A leucine on a short helix, with a glutamate just before it and threonines nearby, marks a mixed greasy and polar patch on a diguanylate cyclase from Mycolicibacterium. This protein, or possibly just one domain of it, is our target, and the binder is a nanobody. All the structures and effects on binding here come from prediction, not from the bench.

The target sequence: MTLLHGLTALPVLEWMDVPVLGLARDGTIVFANWAFADMLGHTPELVLTLTYPEIFGPVTDGRSPIAAMQDNADHVVQLAHLDGTAVQAKVGGTLVVAEDELALTSFDDITEQFWVEEL

The starting nanobody: QVQLQESGGGLVQPGGSLRLSCAASGSISSFNAVGWYRQDPGKGRELVALITNGGETRYAGSVKGRFTISRDNAKNTVYLEMSSLKPEDTAVYYCNARKRVSLLKLVDFWGQGTQVTVSS

Predicted complex (target, then binder):
């Protein structure tokens, strides 16, 4: 049952329509689902090879990546697309688990809505 | 448990070429990514090139167009073809393989490193 439950949980996260990114305490990307990867023109395999600054830009305020995601809840962040353009995404909730060893964050791609609203 | 063994390093003149090989003691087809990192003394390891299980590649900007990564799953071997070598490419080159072992954890396997020296 434990193995079957682990397999079931992983495919659900991988294929859900909501972009999800998982970060370790040090900012290492340990999970990305298809919705997140597609948003940036990547695959999940390729996203796992990227660093936090390669996606979110340089860290300039001294916050850890997990703290930055928690603080950015309901704010819009800019993410780096594979083609060099920016994606505007609203940061959803961040679930911190395993005593701050993992943060799972959801996103909502609002690039089209962002430009319409800025007009 | 997978062990990685690099070979093909050495001394080469600027503009020269080398081919690095990384032989794995087990199947490399199960890794999320395999690749090459390099390290100058006193600094952290930096990405040179990697290839995912799906065949997608990444290169450091400084080596793009000069280096080519490939893998041969049947031989459990990863290759780095290096051309137009420059003195700044001098470093210890490490083979890396990364595997997800659980939802919360990626594990890195590293080779022992092979020295590449580009000098007149």
């Amino acid at each position: 049952m434990t193995l079957l439950h682990g397999l079931t949980a992983l495919p659900v996260l991988e294929w859900m329509d909501v972009p999800v990114l998982g970060l370790a305490r040090d900012g290492t990307i340990v999970f990305a689902n298809w919705a997140f990867a597609d948003m940036l023109g990547h695959t999940p395999e390729l996203v796992l090879t990227l660093t936090y600054p390669e996606i979110f830009g340089p860290v300039t305020d001294g916050r850890s990546p997990i703290a930055a995601m928690q603080d950015n809840a309901d704010h819009v962040v800019q993410l780096a697309h594979l083609d060099g353009t920016a994606v505007q995404a609203k940061v959803g909730g961040t679930l911190v688990v395993a005593e701050d060893e993992l943060a799972l964050t959801s996103f909502d791609d609002i690039t089209e809505q962002f430009w319409v609203e800025e007009l | 448990q997978v062990q990685l063994q690099e070979s093909g390093g050495g001394l080469v003149q600027p503009g020269g070429s080398l081919r690095l090989s990384c032989a794995a003691s087990g199947s490399i087809s199960s890794f999320n990514a395999v690749g090459w990192y390099r390290q100058d003394p006193g600094k952290g390891r930096e990405l040179v090139a990697l290839i995912t299980n799906g065949g997608e590649t990444r290169y450091a900007g400084s080596v793009k167009g000069r280096f080519t990564i490939s893998r041969d799953n049947a031989k459990n071997t990863v290759y780095l073809e290096m051309s137009s070598l420059k003195p700044e490419d001098t470093a210890v080159y490490y083979c890396n393989a990364r595997k997800r072992v659980s939802l919360l954890k990626l594990v890195d396997f590293w080779g022992q490193g092979t020295q590449v020296t580009v000098s007149s």

Numbering runs sequentially along each chain, not by an antibody scheme. In the starting model, the binder's CDR2 lies across the helix. Its Thr52 and Gly54 hydrogen bond to target Glu45, and its Glu56 to target Thr43. Its Arg58 rests on target Leu46 and Leu50, hydrogen bonds to Thr49 and forms a salt bridge with target Glu54. From CDR3, Arg100 reaches the backbone of target Val30. Every replacement is in the binder, and each mutant is made from, and compared with, the best design so far.

Asn53Ile + Arg98Gln is, by prediction, probably a worse binder. The old side chains only graze the target, Asn53 in CDR2 at Glu45 and Arg98 in CDR3 at Leu48. Afterwards the nanobody docks differently, with Ile53 finding no lasting partner and Gln98 hydrogen bonding to target Gln78. Since the whole pose changes, I can't blame either replacement alone.

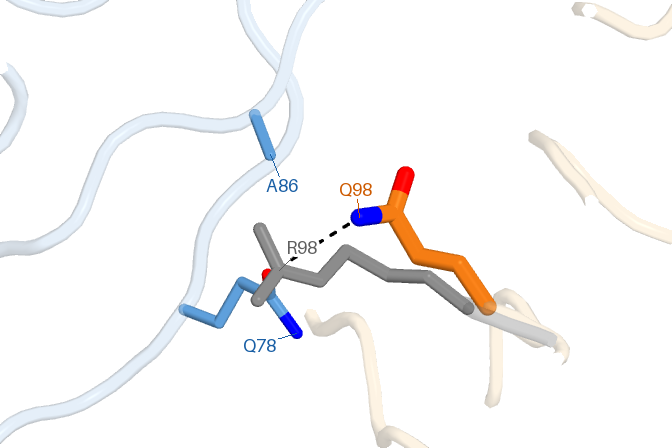
Arg98Gln near target Gln78 and Ala86, with the old binder laid onto the new pose; the old side chain is gray, the new one orange and the target's residues blue. Dashes in these pictures mark polar contacts in a single prediction; the text counts only contacts that most of the models share.

Carrying Gly54Glu + Leu103Val, the modelled complex appears less stable than the starting one. The binder's new Glu54 keeps the backbone hydrogen bond to target Glu45 and leans against that residue, but this brings negative charges together. In CDR3, Val103 touches target Leu10 just as the leucine does. Charge repulsion is the likelier cost, though the shorter valine may contribute.

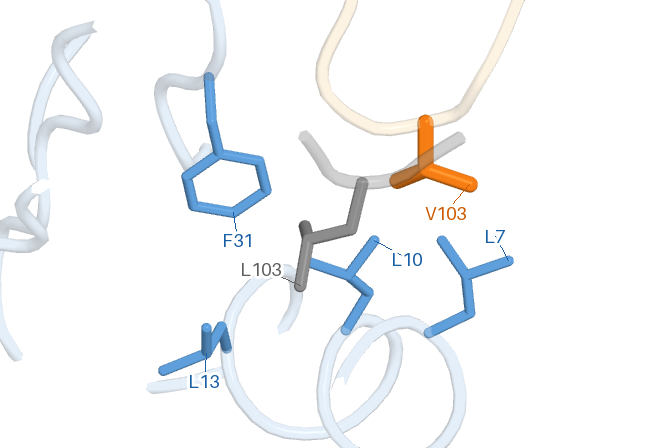
Leu103Val among target Leu7, Leu10, Leu13 and Phe31.

With Leu50Tyr + Leu103Glu, the binder is predicted to hold the target less tightly. Tyr50 in CDR2 keeps the contact with target Thr49 and adds target Leu50, while Glu103 leaves Leu10 for the backbone of target Thr2, Leu3 and Leu4. The pose shifts, bringing the binder's Ala33 onto Thr49 and its Tyr37 to target Glu54. However, Thr52 loses its hydrogen bond to Glu45, and Arg58 loses its salt bridge and its bond to the Thr49 backbone. Apparently the gains don't cover the losses.

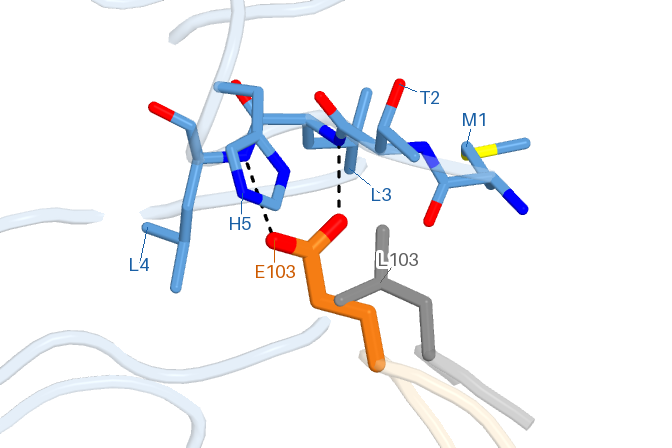
Leu103Glu beside target Met1 through His5, with the old binder laid onto the new pose.

Asn32Met + Arg58Gln probably weakens binding, the prediction suggests. Asn32 in CDR1 only brushes target Leu48, whereas Arg58 has both packing and polar contacts. A neutral glutamine cannot reproduce the salt bridge to target Glu54, which may matter, but the mutant has no dependable docking in which to check.

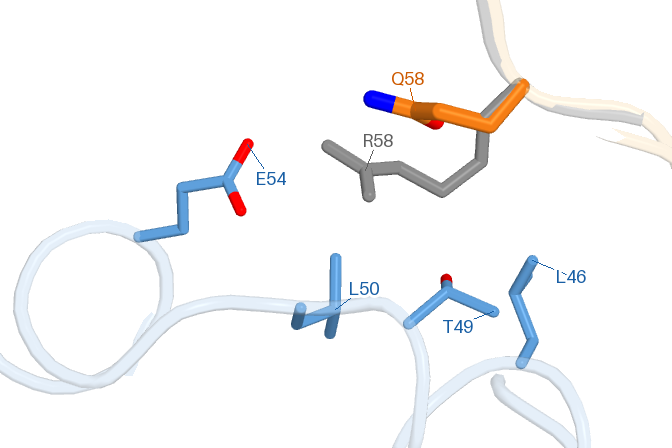
Arg58Gln near target Leu46, Thr49, Leu50 and Glu54, with the mutant laid onto the earlier design's pose.

Carrying Arg98Lys + Arg100Phe, the predicted complex looks far less stable, and its arrangement becomes uncertain. Lysine keeps the charge at a position that scarcely meets the target in this pose. Phenylalanine, though, cannot donate the hydrogen bond that Arg100 gives to the backbone of target Val30, so that replacement is my first suspect.

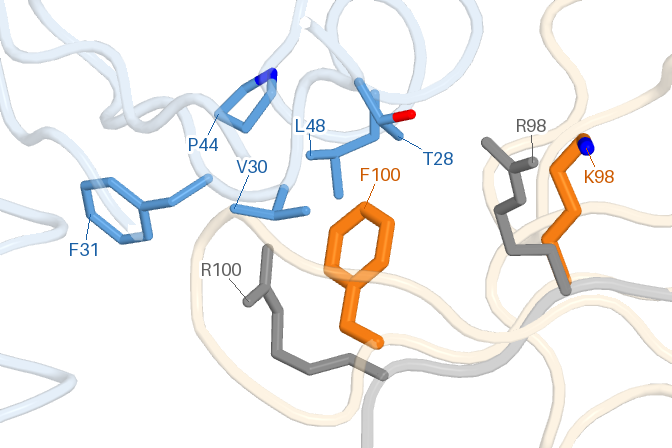
Arg100Phe and Arg98Lys near target Thr28, Val30, Phe31 and Leu48, with the mutant laid onto the earlier design's pose.

With Asn53Asp + Arg100Gly, the binder is expected to bind much less tightly, and again settles nowhere reliably. Glycine removes the side chain that reaches target Val30 and probably loosens CDR3. Aspartate, meanwhile, puts a negative charge where Asn53 skims target Glu45. Either could hurt.

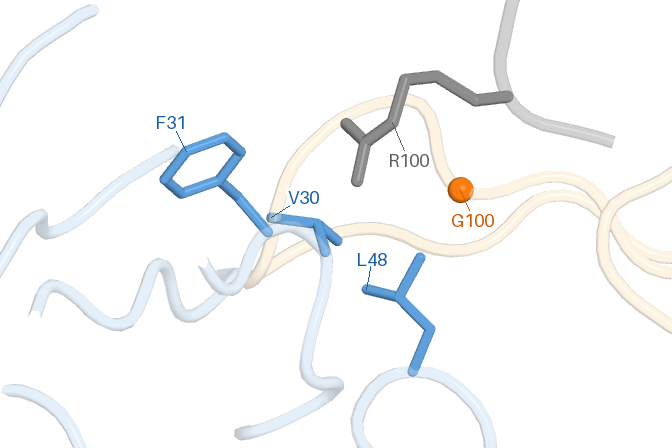
Arg100Gly near target Val30, Phe31 and Leu48, with the mutant laid onto the earlier design's pose.

Phe31Leu + Arg58Leu is, by prediction, probably a better binder, and becomes the best design so far. Position 31 in CDR1 has no persistent contact either way. Leu58 gives up the arginine's polar bonds and simply lies against target Leu46. As the pose shifts, the binder's Leu50 moves from Thr49 onto Leu46 too, Ala33 covers Thr49, and framework Tyr37 hydrogen bonds to target Glu54. Leu104 leaves target Leu102, and Arg100 trades the Val30 backbone for that of Ile29 and Leu48. I infer that a hydrophobic cover over Leu46 is worth more than the old salt bridge, although Leu31 could be helping indirectly.

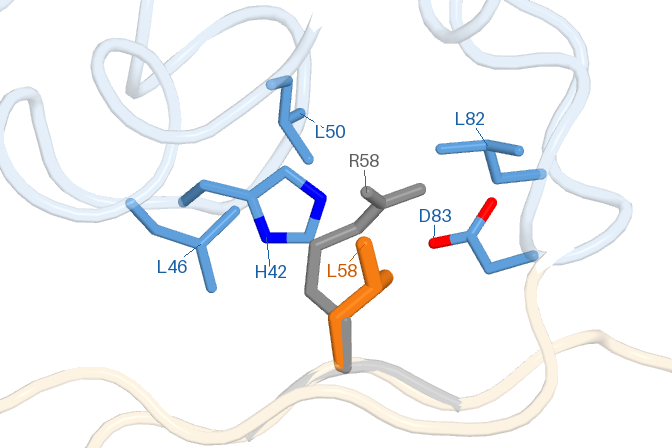
Arg58Leu among target His42, Leu46, Leu50, Leu82 and Asp83, with the old binder laid onto the new pose.

Carrying Thr57Ser + Arg100Gln, the computed complex appears far less stable than this new best. Thr57 in CDR2 has only a glancing contact with target Leu46, which serine drops. Gln100 holds neither Ile29 nor Leu48 of the target, and the binder's Leu50 comes off Leu46. Glutamine can donate hydrogen bonds, so arginine's length and charge may be what those backbone carbonyls need.

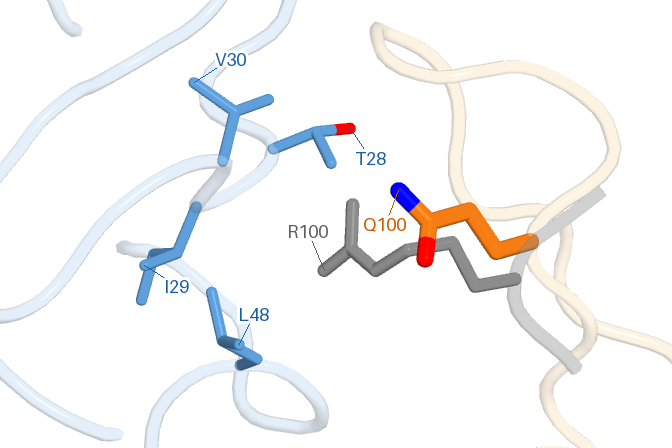
Arg100Gln near target Thr28, Ile29, Val30 and Leu48.

With Thr52Asp + Glu56Thr, the binder appears in the model to bind less tightly. Thr52 sits against target Glu45 and Leu46, but aspartate hardly touches them, as one might expect of an acid next to another acid and a leucine. The short Thr56 loses the glutamate's hydrogen bonds to target Thr43. The binder's Leu50 and Gly54 also let go of the helix, so CDR2 loosens broadly.

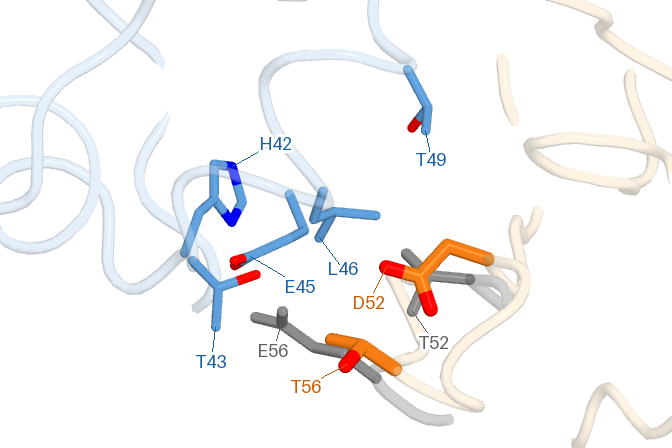
Glu56Thr and Thr52Asp beside target His42, Thr43, Glu45, Leu46 and Thr49.

Thr52Ile + Gly54Ser probably improves binding, according to the prediction, and is carried forward along with Leu31 and Leu58. Isoleucine is branched like threonine but wholly nonpolar, and it rests on the same target Glu45 and Leu46. Ser54 loses the backbone hydrogen bond to Glu45. Nearby, the binder's Glu56 gains a hydrogen bond to target His42 and no longer crowds the charge of Glu45, while framework Lys64 meets target Asp83. Better burial of Leu46 and a better seated Glu56 would explain the gain, though I can't divide the credit between the replacements.

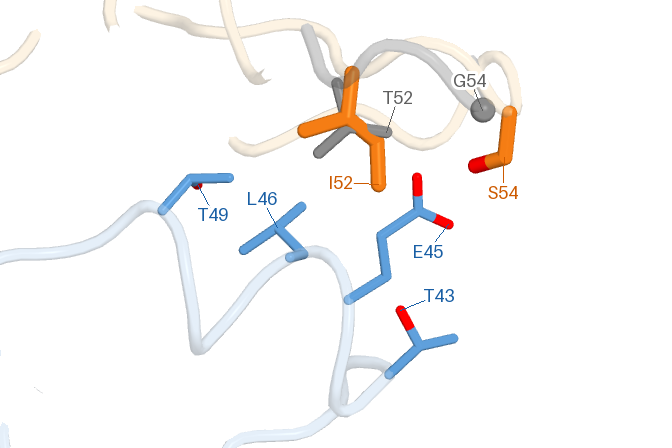
Thr52Ile and Gly54Ser beside target Thr43, Glu45, Leu46 and Thr49.

Carrying Glu56Pro + Arg100Gly, the complex is predicted to be far less stable, with no trustworthy pose. Proline cannot make the side-chain hydrogen bonds to target His42 and Thr43, and it constrains the CDR2 backbone. Glycine abandons target Ile29 and Leu48. Both loops thus lose a polar anchor at once.

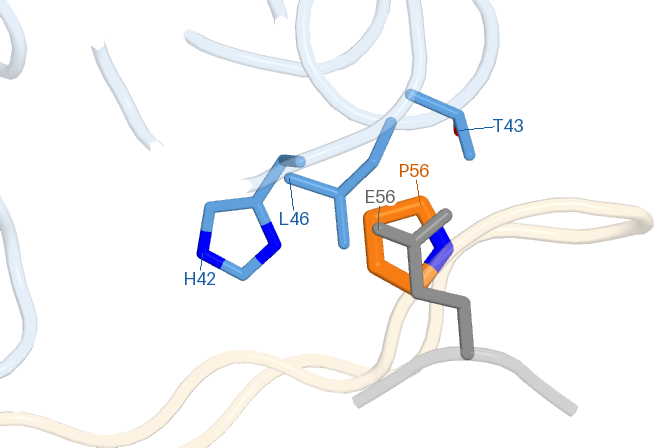
Glu56Pro near target His42, Thr43 and Leu46, with the mutant laid onto the earlier design's pose.

With Glu56Gly + Thr57Asn, the binder is computed to bind less tightly. Gly56 keeps none of the glutamate's contacts, and Asn57 is as peripheral as the threonine. The binder's Ile52 picks up target Thr49 and its Ser54 bonds to Glu45, but its Leu50 and Lys64 lose their partners. Arg100 is still present here, which suggests that Glu56 matters in its own right.

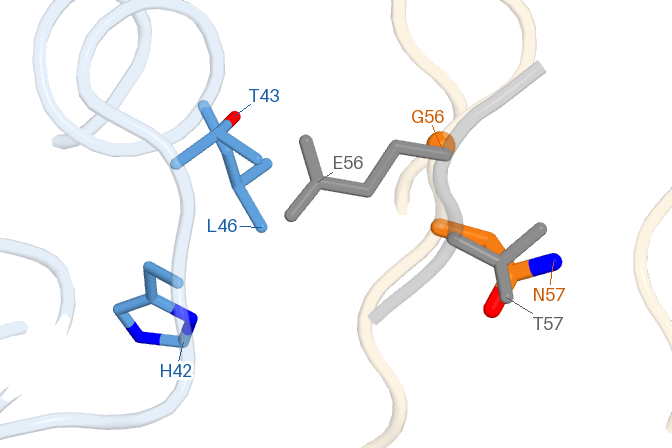
Glu56Gly and Thr57Asn beside target His42, Thr43 and Leu46.

Ile52Tyr + Leu58Tyr is probably a far worse binder in the prediction, and it fails to dock convincingly. In the best design so far, Ile52 lies on the helix and Leu58 nestles among target His42, Leu46, Leu50 and Leu82. Aromatic rings may simply be too bulky for such close quarters, at one position or both.

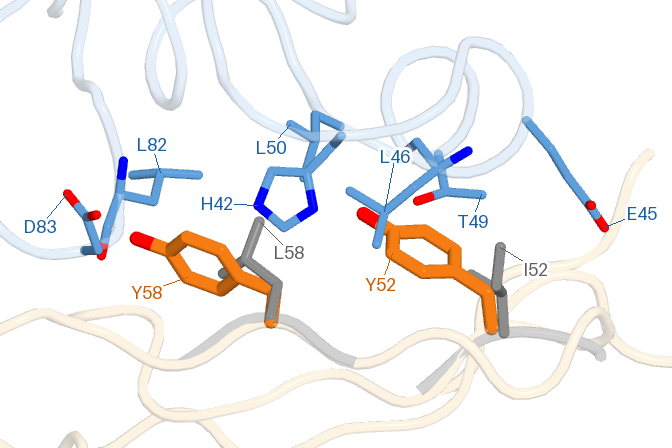
Leu58Tyr and Ile52Tyr near target His42, Glu45, Leu46, Leu50 and Leu82, with the mutant laid onto the earlier design's pose.

Carrying Arg98Gly + Leu104Ile, the modelled complex appears much less stable and has no well-defined pose. Arg98, marginal at the start, by now hydrogen bonds to the backbone of target Thr49 and forms a salt bridge with target Glu54, the job Arg58 once did. Glycine can do neither. Swapping the leucine that touches target Ala24 for its isomer seems the milder change, though it isn't tested alone.

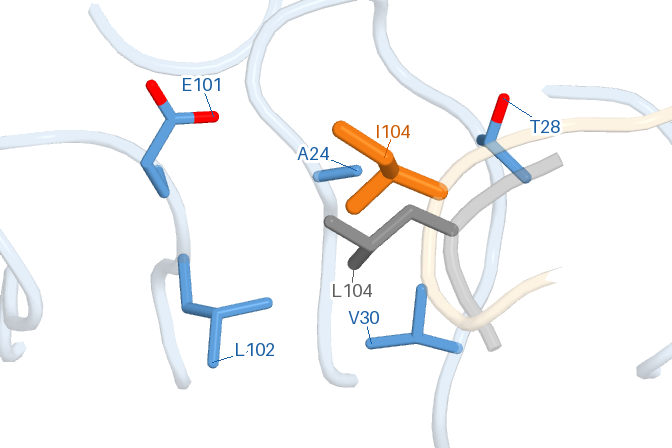
Leu104Ile near target Ala24, Thr28, Val30 and Leu102, with the mutant laid onto the earlier design's pose.

With Glu56Arg + Arg98Lys, the binder is expected to bind far less tightly. Arg56 still touches target Thr43 but makes none of the glutamate's hydrogen bonds. Lys98 rests on target Thr49 without the backbone bond or the salt bridge, so positive charge alone doesn't seem to substitute for arginine. The hydrophobic cover frays too, as the binder's Leu50 leaves Leu46 and its Leu58 leaves His42 and Leu82.

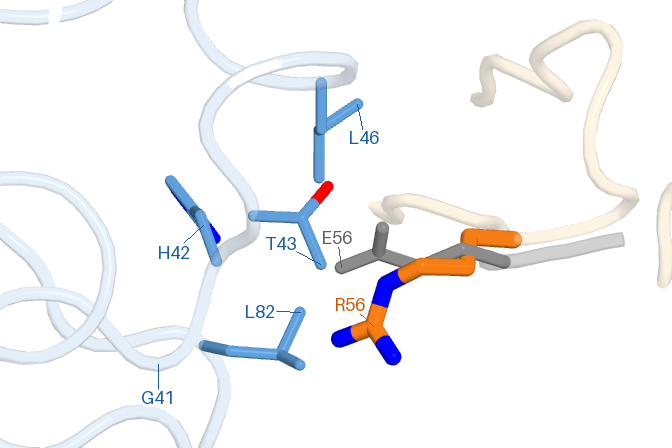
Glu56Arg beside target Gly41, His42, Thr43, Leu46 and Leu82.

Glu56Leu + Leu106Asn is, by prediction, probably a far worse binder, with no reliable placement on the target. Leucine might keep the glutamate's packing on target Leu46, but its side chain cannot hydrogen bond to His42 or Thr43. In CDR3, asparagine makes the opposite exchange, putting a polar group where Leu106 lies against target Thr49. Each plausibly mismatches its surroundings.

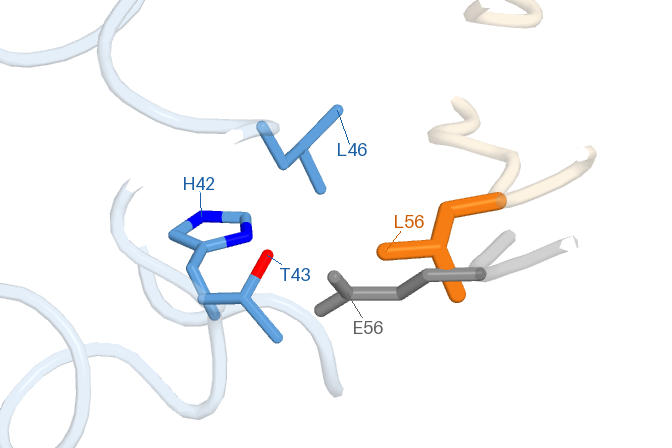
Glu56Leu near target His42, Thr43 and Leu46.

Carrying Leu58Ser + Leu103Ile, the predicted complex appears less stable than the best design so far. Ser58 hydrogen bonds to target His42 and still touches Leu46, but no longer reaches target Leu50 and Leu82. Ile103 finds target Leu4, whereas the leucine only grazes Val30, and Ile52 adds Thr49. These additions apparently don't make up for the lost packing at position 58.

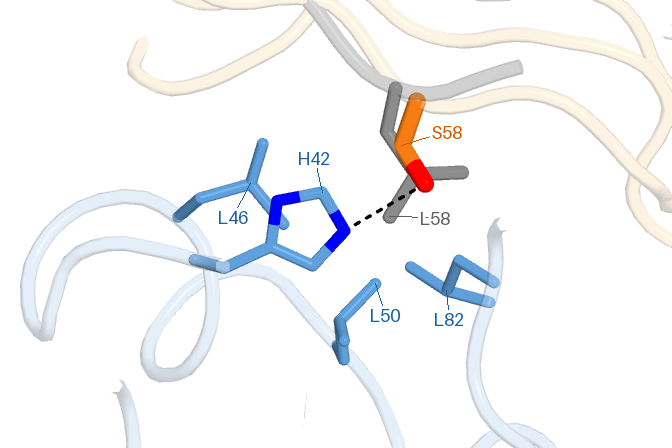
Leu58Ser among target His42, Leu46, Leu50 and Leu82.

The best design overall is therefore Phe31Leu + Thr52Ile + Gly54Ser + Arg58Leu. It is predicted to bind far better than the starting nanobody, though its modelled interface is only moderately certain.

Its sequence: QVQLQESGGGLVQPGGSLRLSCAASGSISSLNAVGWYRQDPGKGRELVALIINSGETLYAGSVKGRFTISRDNAKNTVYLEMSSLKPEDTAVYYCNARKRVSLLKLVDFWGQGTQVTVSS

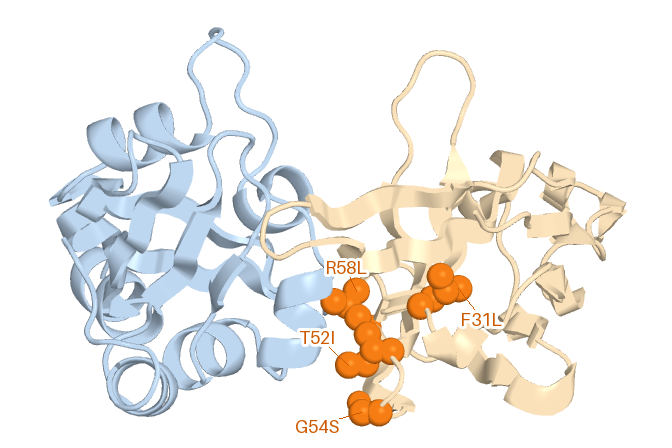
The whole final complex, with the target pale blue, the binder pale orange and the side chains that differ from the start as orange spheres.

What the predictions favor on this target is a compact hydrophobic cover over Leu46, ringed by polar anchors. The binder's Leu50, Ile52 and Leu58 supply the cover, and its Ala33 and Leu106 lie on neighboring target Thr49. Around that, the models prefer glutamate at binder position 56 for target His42 and Thr43, arginine at 98 for the Thr49 backbone and target Glu54, and arginine at 100 for the backbone of Ile29 and Leu48. The binder's Tyr37 also holds target Glu54, while its Lys64 and Leu104 touch Asp83 and Ala24.

The predictions argue against new acids near target Glu45, tyrosines in the cover, a small polar residue at binder position 58, and any of the tested substitutes for Glu56, Arg98 or Arg100, even lysine at 98. Because the replacements all come in pairs, I trust these recurring patterns more than the verdict on any single residue.